Substitutions in a nanobody against a DUF2132 domain-containing protein

An aspartate on a helix of the target, a DUF2132 domain-containing protein from Pseudomonadota, meets both the CDR2 and CDR3 loops of the starting nanobody. All structures and binding effects here are computed, and none is measured.

Target sequence: MQADEPTATPHTLLAMPDSSAPAQRPQQARNPLHGLTLEAIVTQLADFYGWDDLGQRIPVRCFTHEPSVGSSLKFLRKTPWAREKVESLYLFMLRDQKRQDF

Starting nanobody: QVQLQESGGGLVQAGGSLRLSCTTSGFTSGGYIISWFRQAPGEEREFVGAIYFKTDRTDYADSVEGRFTISRDNAKNTFYLQMNSLKTEDTAVYYCARGRITLNNKFTTSNADVWGQGTQVTVSS

A model of the two together, with the target as the first chain:
């Protein structure tokens, strides 16, 4: 596989603060999160699982107590371990969708 | 067994309003969309709008955005398509459908697994 430096922001697709200059993250050209905002990721997870199931899978307050995309963004932007769980679940969801090939 | 039935179609003057209903039964918990499609004579079915079952988030075709609204009444297992500012080009058979969520936001007929029988909407000038 050819390693291709993406021109997209190698800083995270998510709003996680990263004070690095445009230094290359070790993201592959095939990063499935490329071009996705944290908002889009949370929105798609909620649409697919619903807030109840999402809160069972990742038991954080932003999913279990009066959940919304907005409150989730506030929490996840300052909580790296939770953001990583959200990103991992999103990648799992993408693979699950592909395994249900049409 | 999942079933959908549309109702509320009819004749309406241009500029008028009409509300369609999609009554559902047999739905289980899950990540589905309820979509409205329409088909004018001699044309393929085209997407009108959708509502996400788990979150009530909605999306609309550009041609109807701002004029049509999808909503639901969970107590009646019913989804509605409120159509305002109707135009003669809105004349079609309207279908509701249940489908799988696509992560690329494509709302195509091939993603639908259950269809209603359709209800005629005729907009006269």
């Amino acid at each position: 596989m050819q390693a291709d430096e993406p021109t997209a922001t190698p800083h995270t697709l998510l709003a996680m603060p990263d004070s690095s200059a445009p230094a290359q993250r070790p993201q592959q050209a095939r990063n499935p999160l490329h071009g996705l905002t944290l908002e889009a990721i949370v929105t798609q997870l909620a649409d697919f699982y619903g807030w109840d199931d999402l809160g069972q899978r990742i038991p954080v307050r932003c999913f279990t107590h009066e959940p919304s995309v907005g409150s989730s963004l506030k929490f996840l932007r300052k909580t790296p371990w939770a953001r990583e769980k959200v990103e991992s679940l999103y990648l799992f969801m993408l693979r699950d969708q592909k395994r249900q090939d049409f | 067994q999942v079933q959908l039935q549309e109702s509320g179609g009819g004749l309406v003057q241009a500029g008028g309003s009409l509300r369609l209903s999609c009554t559902t039964s047999g739905f289980t918990s899950g990540g589905y969309i309820i979509s409205w499609f329409r088909q004018a004579p001699g044309e393929e079915r085209e997407f009108v709008g959708a509502i996400y079952f788990k979150t009530d988030r909605t999306d609309y075709a550009d041609s109807v955005e701002g004029r049509f609204t999808i909503s639901r009444d969970n107590a009646k297992n019913t989804f509605y398509l409120q159509m305002n500012s109707l135009k003669t080009e809105d004349t079609a058979v309207y279908y509701c459908a249940r489908g799988r969520i696509t992560l690329n936001n494509k709302f195509t007929t091939s993603n639908a697994d259950v269809w209603g029988q359709g209800t005629q909407v005729t907009v006269s000038s």

Numbering runs sequentially along each chain, not by an antibody scheme, and the target's aspartate is D47. Each step makes substitutions in the parent sequence, the best nanobody so far.

Step 1. Q: CDR2 residue T55 rests on target A46 and hydrogen-bonds to D47. What does T to S at position 55 do? A: Predicted binding is about the same, and the parent sequence stays. S55 keeps the hydrogen bond and lies against D47, suggesting that threonine's methyl group matters little here.

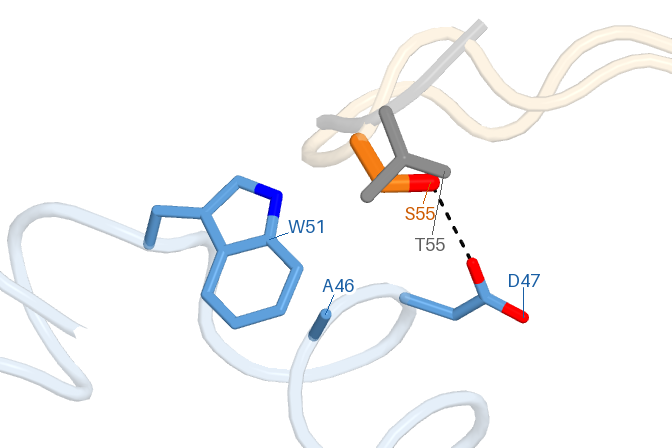
T to S at position 55, with the old side chain gray, the new one orange, and target A46, D47 and W51 blue. Each close-up shows one of several predicted models, with close polar atoms joined by dashes; only those that persist from model to model count as bonds in the text.

Step 2. Q: In CDR3, I101 touches target D47 and makes a backbone hydrogen bond to Q97. What follows from I to A at position 101? A: Predicted binding hardly changes, so I101 remains. A101 only grazes target D47, F48 and Q97, while binder L103 gains contact with target Q44, perhaps offsetting the loss.

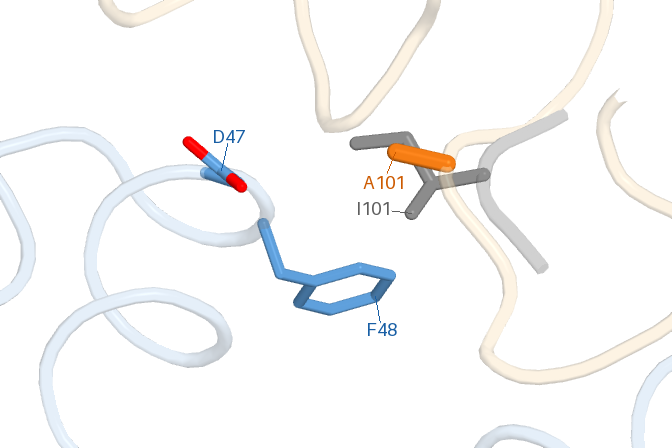
I to A at position 101, beside target D47 and F48.

Step 3. Q: How does T to K at position 55 fare, replacing the threonine that meets target A46 and D47? A: The variant is a far poorer predicted binder and is dropped. No reliable pose emerges. Although lysine could pair with aspartate, this spot may need a short hydroxyl-bearing side chain, as threonine and serine provide.

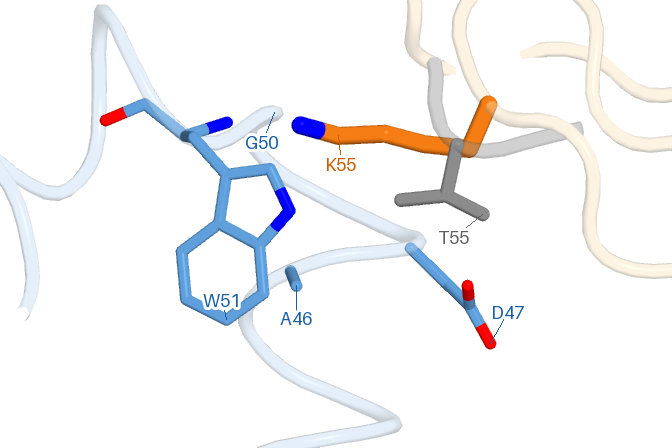
T to K at position 55, overlaid on the earlier pose near target A46, D47, G50 and W51.

Step 4. Q: G30 in CDR1 has no steady contact with the target. What comes of G to R at position 30? A: It is predicted to boost binding greatly and enters the parent sequence. R30 lies against target F48 and Y49, and binder G31 gains a backbone-to-backbone hydrogen bond with F48. Arginine's long side chain suits aromatic surfaces, and these gains apparently outweigh the like charge of the target's nearby R57.

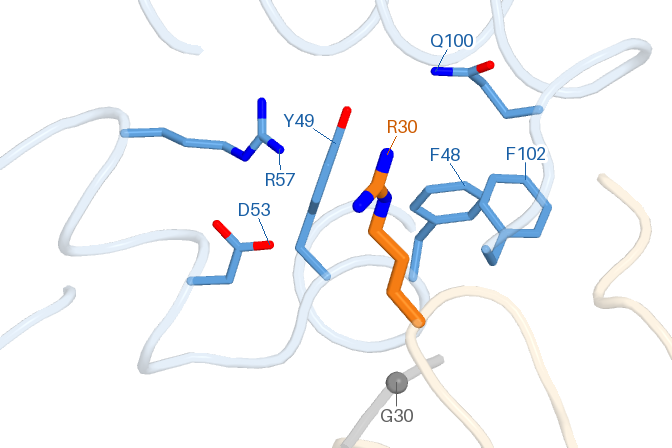
G to R at position 30, with target residues including F48, Y49 and R57.

Step 5. Q: Y52 in CDR2 leans on target D47, while N111 in CDR3 has no regular partner. What about Y to V at position 52 with N to D at position 111? A: The pair is predicted to impair binding severely and is discarded. The binder cannot be placed with confidence. Losing the ring against D47 may be responsible, but the added negative charge could also contribute.

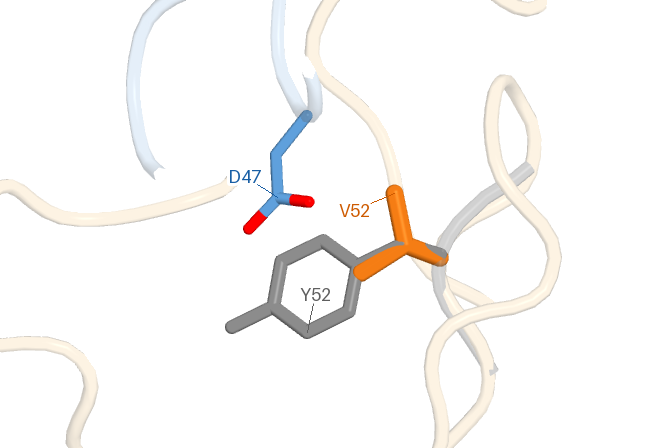
Y to V at position 52, next to target D47.

Step 6. Q: K54 in CDR2 touches target Y49 and G50, and L103 in CDR3 touches target L94. What happens with K to A at position 54 and L to P at position 103? A: Together they are predicted to diminish binding sharply, so the parent sequence stands. A54 merely brushes the target from A46 to G50, P103 still meets L94, and binder I101 gains target F48. Proline may distort CDR3, though this step does not separate the substitutions.

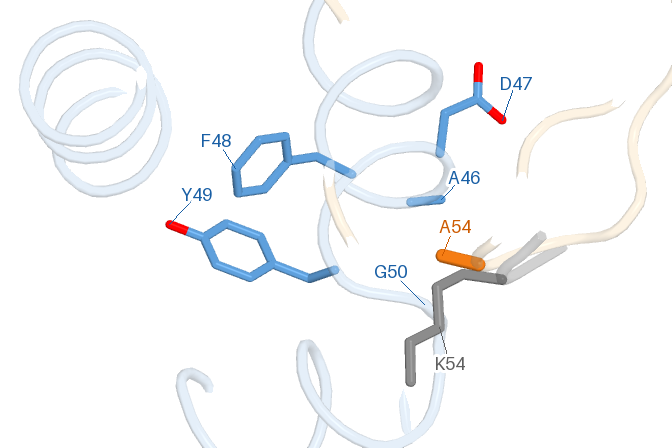
K to A at position 54, alongside target A46 through G50.

Step 7. Q: I33 in CDR1 makes no lasting target contact, whereas I101 meets target D47 and Q97. How do I to L at position 33 and I to V at position 101 fare? A: This is a poorer predicted binder and is set aside. V101 rests on target F48 instead of D47 and keeps the backbone bond to Q97. L33 gains no contact but might disturb the nanobody's own packing; either substitution could be the cause.

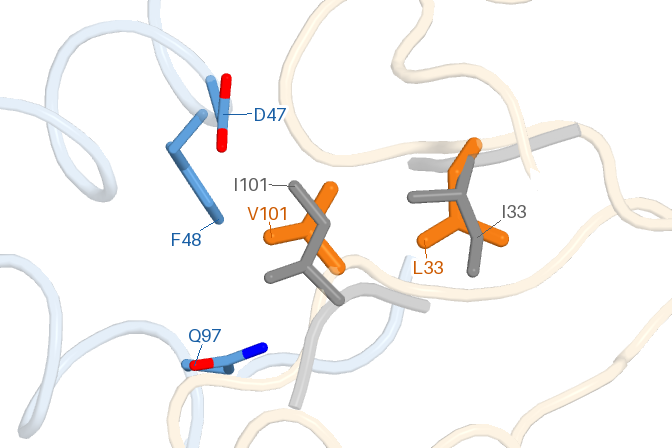
I to V at position 101 and I to L at position 33, with target D47, F48 and Q97.

Step 8. Q: T102 in CDR3 lacks a consistent target partner. What does T to G at position 102 bring? A: A much poorer predicted binder results, and T102 stays. There is no dependable pose to explain it, but glycine may loosen the loop between the contacting residues I101 and L103.

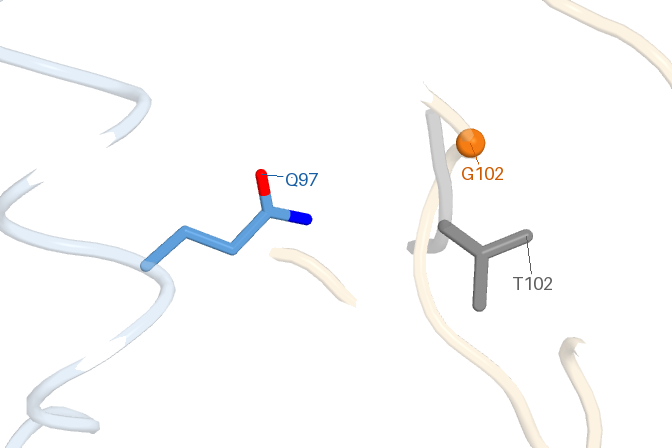
T to G at position 102, near target Q97.

Step 9. Q: F53 in CDR2 also holds no steady target contact. What is the effect of F to L at position 53? A: It is predicted to impair binding greatly and is left behind. The binder's placement becomes uncertain. The ring may support the shape of CDR2 in a way leucine cannot.

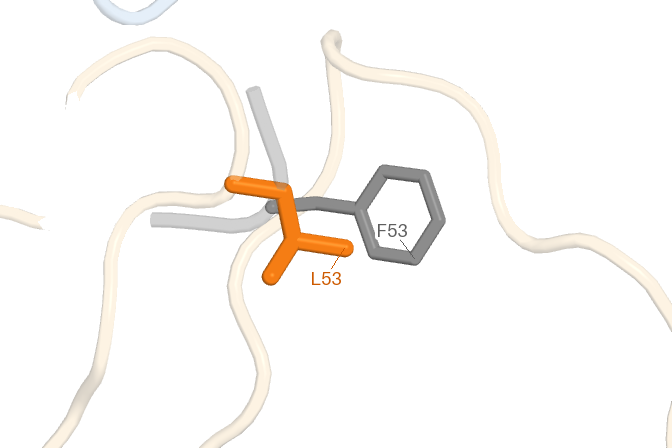
F to L at position 53, overlaid on the earlier pose, with no target residue near enough to draw.

Step 10. Q: Binder K54 lies against target Y49 and G50, and binder I101 meets D47 and Q97. What if K to A at position 54 accompanies I to V at position 101? A: The combination is predicted to improve binding, and both join R30 in the parent sequence. The pose shifts: A54 touches target A46 and makes a backbone hydrogen bond to W51, while V101 covers D47 and F48 but loses its bond to Q97. Binder T55 adds packing and a backbone bond to D47, and L103 reaches F48. R30 leaves target F48, Y49 and R57. Smaller side chains may let the loops settle closer. Neither substitution earns the credit alone, but suspicion for steps 6 and 7 now leans toward P103 and L33.

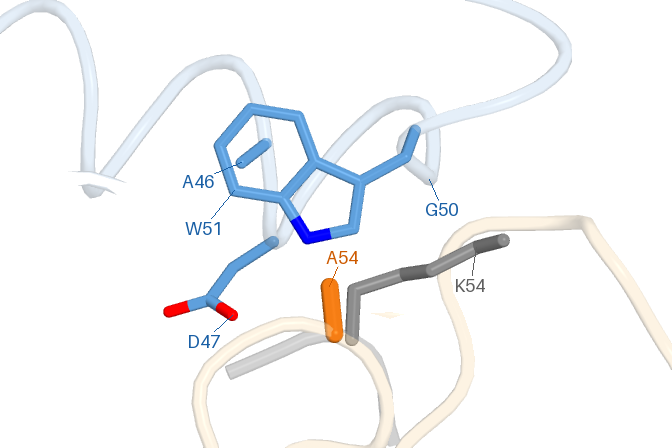
K to A at position 54, with the old binder overlaid on the new pose near target A46, D47, G50 and W51.

Step 11. Q: Binder T55 hydrogen-bonds to target D47, while L103 nestles among target F48, M93, L94 and Q97, with a backbone bond to Q97. What about T to Y at position 55 plus L to E at position 103? A: They are predicted to diminish binding greatly, and neither is kept. No trustworthy pose is found. Tyrosine may crowd D47, and glutamate would bring charge into a largely nonpolar patch.

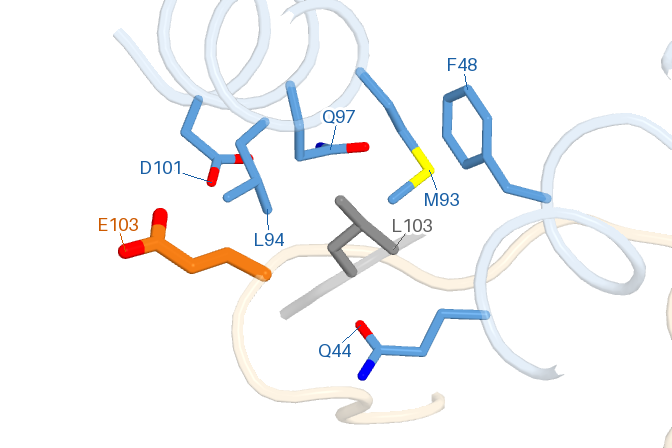
L to E at position 103, overlaid on the earlier pose near target F48, M93, L94 and Q97.

Step 12. Q: With L103 in that same patch, what does L to P at position 103 do alone? A: It makes a far poorer predicted binder, so leucine stays. In a shifted pose, P103 touches target L94 and Q97 but loses F48, M93 and the backbone bond. Binder A54 leaves A46 and T55 loses its backbone bond to D47, although G31 and V101 gain backbone bonds. Proline's shorter reach, rigid ring and missing amide hydrogen could all contribute.

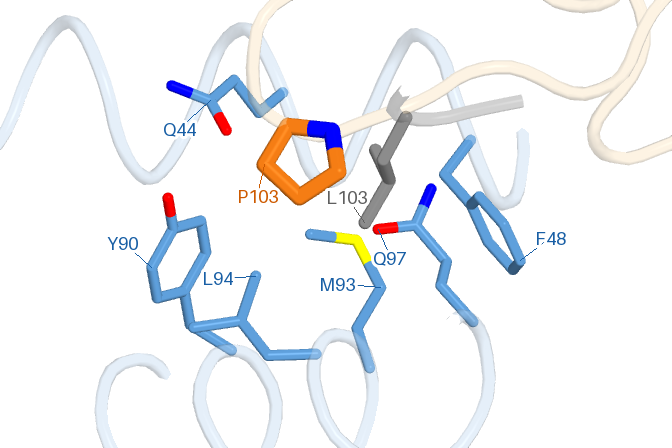
L to P at position 103, with target residues including F48, M93, L94 and Q97.

Step 13. Q: S29 in CDR1 hydrogen-bonds to target D52. How does S to H at position 29 turn out? A: Predicted binding is roughly level, and the parent sequence is unchanged. H29 loses the bond and only skims target G50, so that bond probably contributes little.

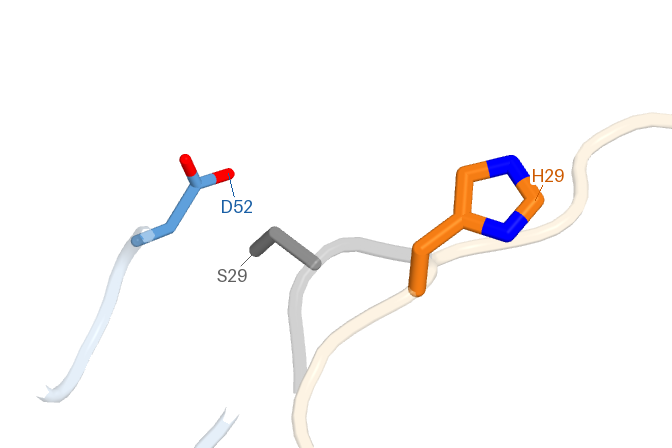
S to H at position 29, beside target D52.

Step 14. Q: G31 in CDR1 bonds backbone to backbone with target Y49, and R100 in CDR3 grazes F48. What follows G to I at position 31 with R to N at position 100? A: The pair is predicted to impair binding heavily and is dropped. I31 presses on target Y49 and G50 without that bond, N100 has no stable contact, and the pose shifts, costing T55 its backbone bond to D47. Bulk at position 31 may hold the backbones apart, though its effect is not isolated.

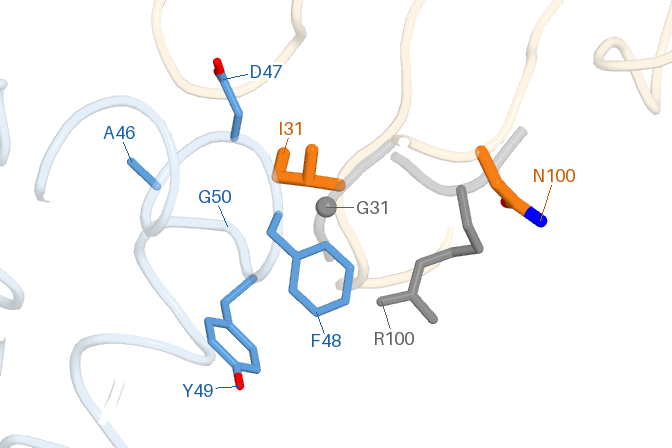
G to I at position 31 and R to N at position 100, with target A46 through G50.

Step 15. Q: N104 in CDR3 has no persistent target contact. What does N to G at position 104 do? A: The variant is a much poorer predicted binder, and N104 remains. G104 has no partner either, but the pose moves. Binder A54 loses target A46 and W51, and T55 loses its backbone bond to D47, while G31 and V101 gain backbone bonds. A more flexible CDR3 may alter how CDR2 sits.

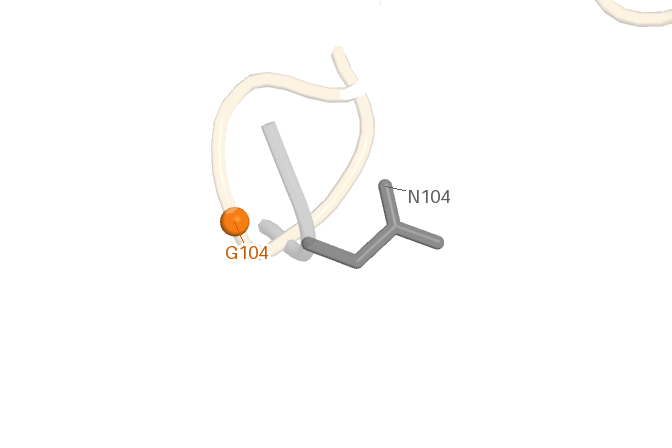
N to G at position 104, with the old binder overlaid on the new pose and no target residue near enough to draw.

Step 16. Q: The binder's R57 in CDR2 forms a salt bridge with target D47, and L103 fills the patch around target M93 and L94. What comes of R to W at position 57 and L to Y at position 103? A: They are predicted to diminish binding steeply and are not retained. The pose is unresolved. Tryptophan cannot form the salt bridge and tyrosine may overfill the patch, so either could be responsible.

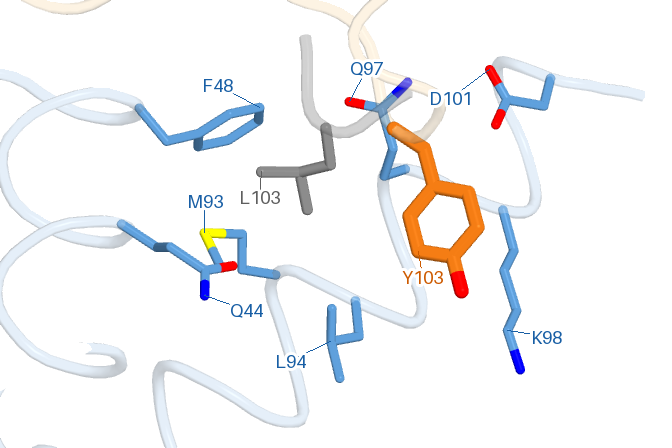
L to Y at position 103, overlaid on the earlier pose near target F48, M93, L94 and Q97.

Step 17. Q: Binder A54 meets target A46 and W51, while L103 meets F48, M93, L94 and Q97. How does A to N at position 54 combine with L to P at position 103? A: The result is a far poorer predicted binder, leaving the parent sequence in place. In a shifted pose, N54 hydrogen-bonds to the target backbone at D47 and F48 and touches Y49 and G50. P103 reaches only L94 and Q97, and T55 loses its backbone bond to D47. The resemblance to step 12 suggests proline could account for the loss.

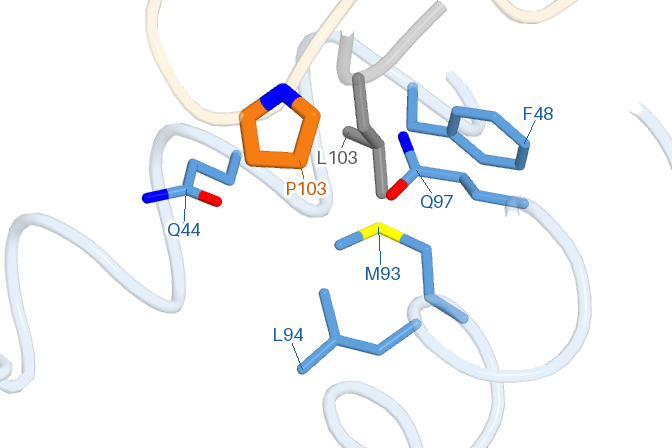
L to P at position 103, among target Q44, F48, M93, L94 and Q97.

Step 18. Q: Binder T55 bonds to target D47, and V101 rests on D47 and F48. What happens with T to K at position 55 and V to Y at position 101? A: This pair is predicted to impair binding severely and is rejected. No convincing pose appears. Both larger side chains may crowd D47, and lysine alone is already costly in step 3.

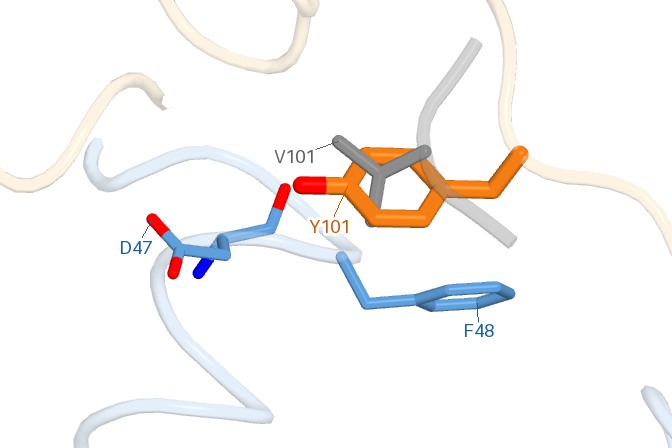
V to Y at position 101, overlaid on the earlier pose beside target D47 and F48.

The best design comes from step 10 and carries G to R at position 30, K to A at position 54 and I to V at position 101. It is a far better predicted binder than the start, with an interface modelled at moderate confidence.

Final nanobody: QVQLQESGGGLVQAGGSLRLSCTTSGFTSRGYIISWFRQAPGEEREFVGAIYFATDRTDYADSVEGRFTISRDNAKNTFYLQMNSLKTEDTAVYYCARGRVTLNNKFTTSNADVWGQGTQVTVSS

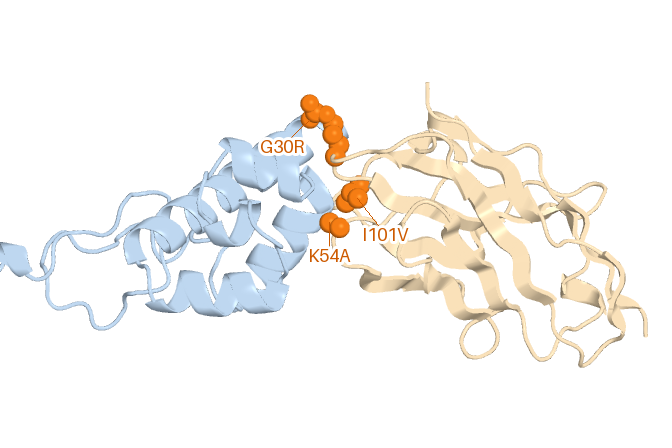
The final complex, with the target pale blue, the binder pale orange and side chains that differ from the start as orange spheres.

The predictions favor a binder that surrounds target D47 with an aromatic ring at position 52, a short hydroxyl-bearing side chain at 55 and a salt-bridging arginine at 57. They favor small nonpolar residues together at 54 and 101, and leucine at 103 against target F48, M93, L94 and Q97. In CDR1, they favor arginine over glycine at 30, although its packing does not persist in the final pose, while glycine at 31 bonds to the backbone of target Y49.

They weigh against lysine at binder position 55, proline at 103, glycine at 102 or 104, and leucine at 53, even though those last three positions have no steady target contact. Bulk at 31, 55 or 101, and charged or aromatic residues at 103, also look unfavorable, but that evidence comes mostly from paired substitutions.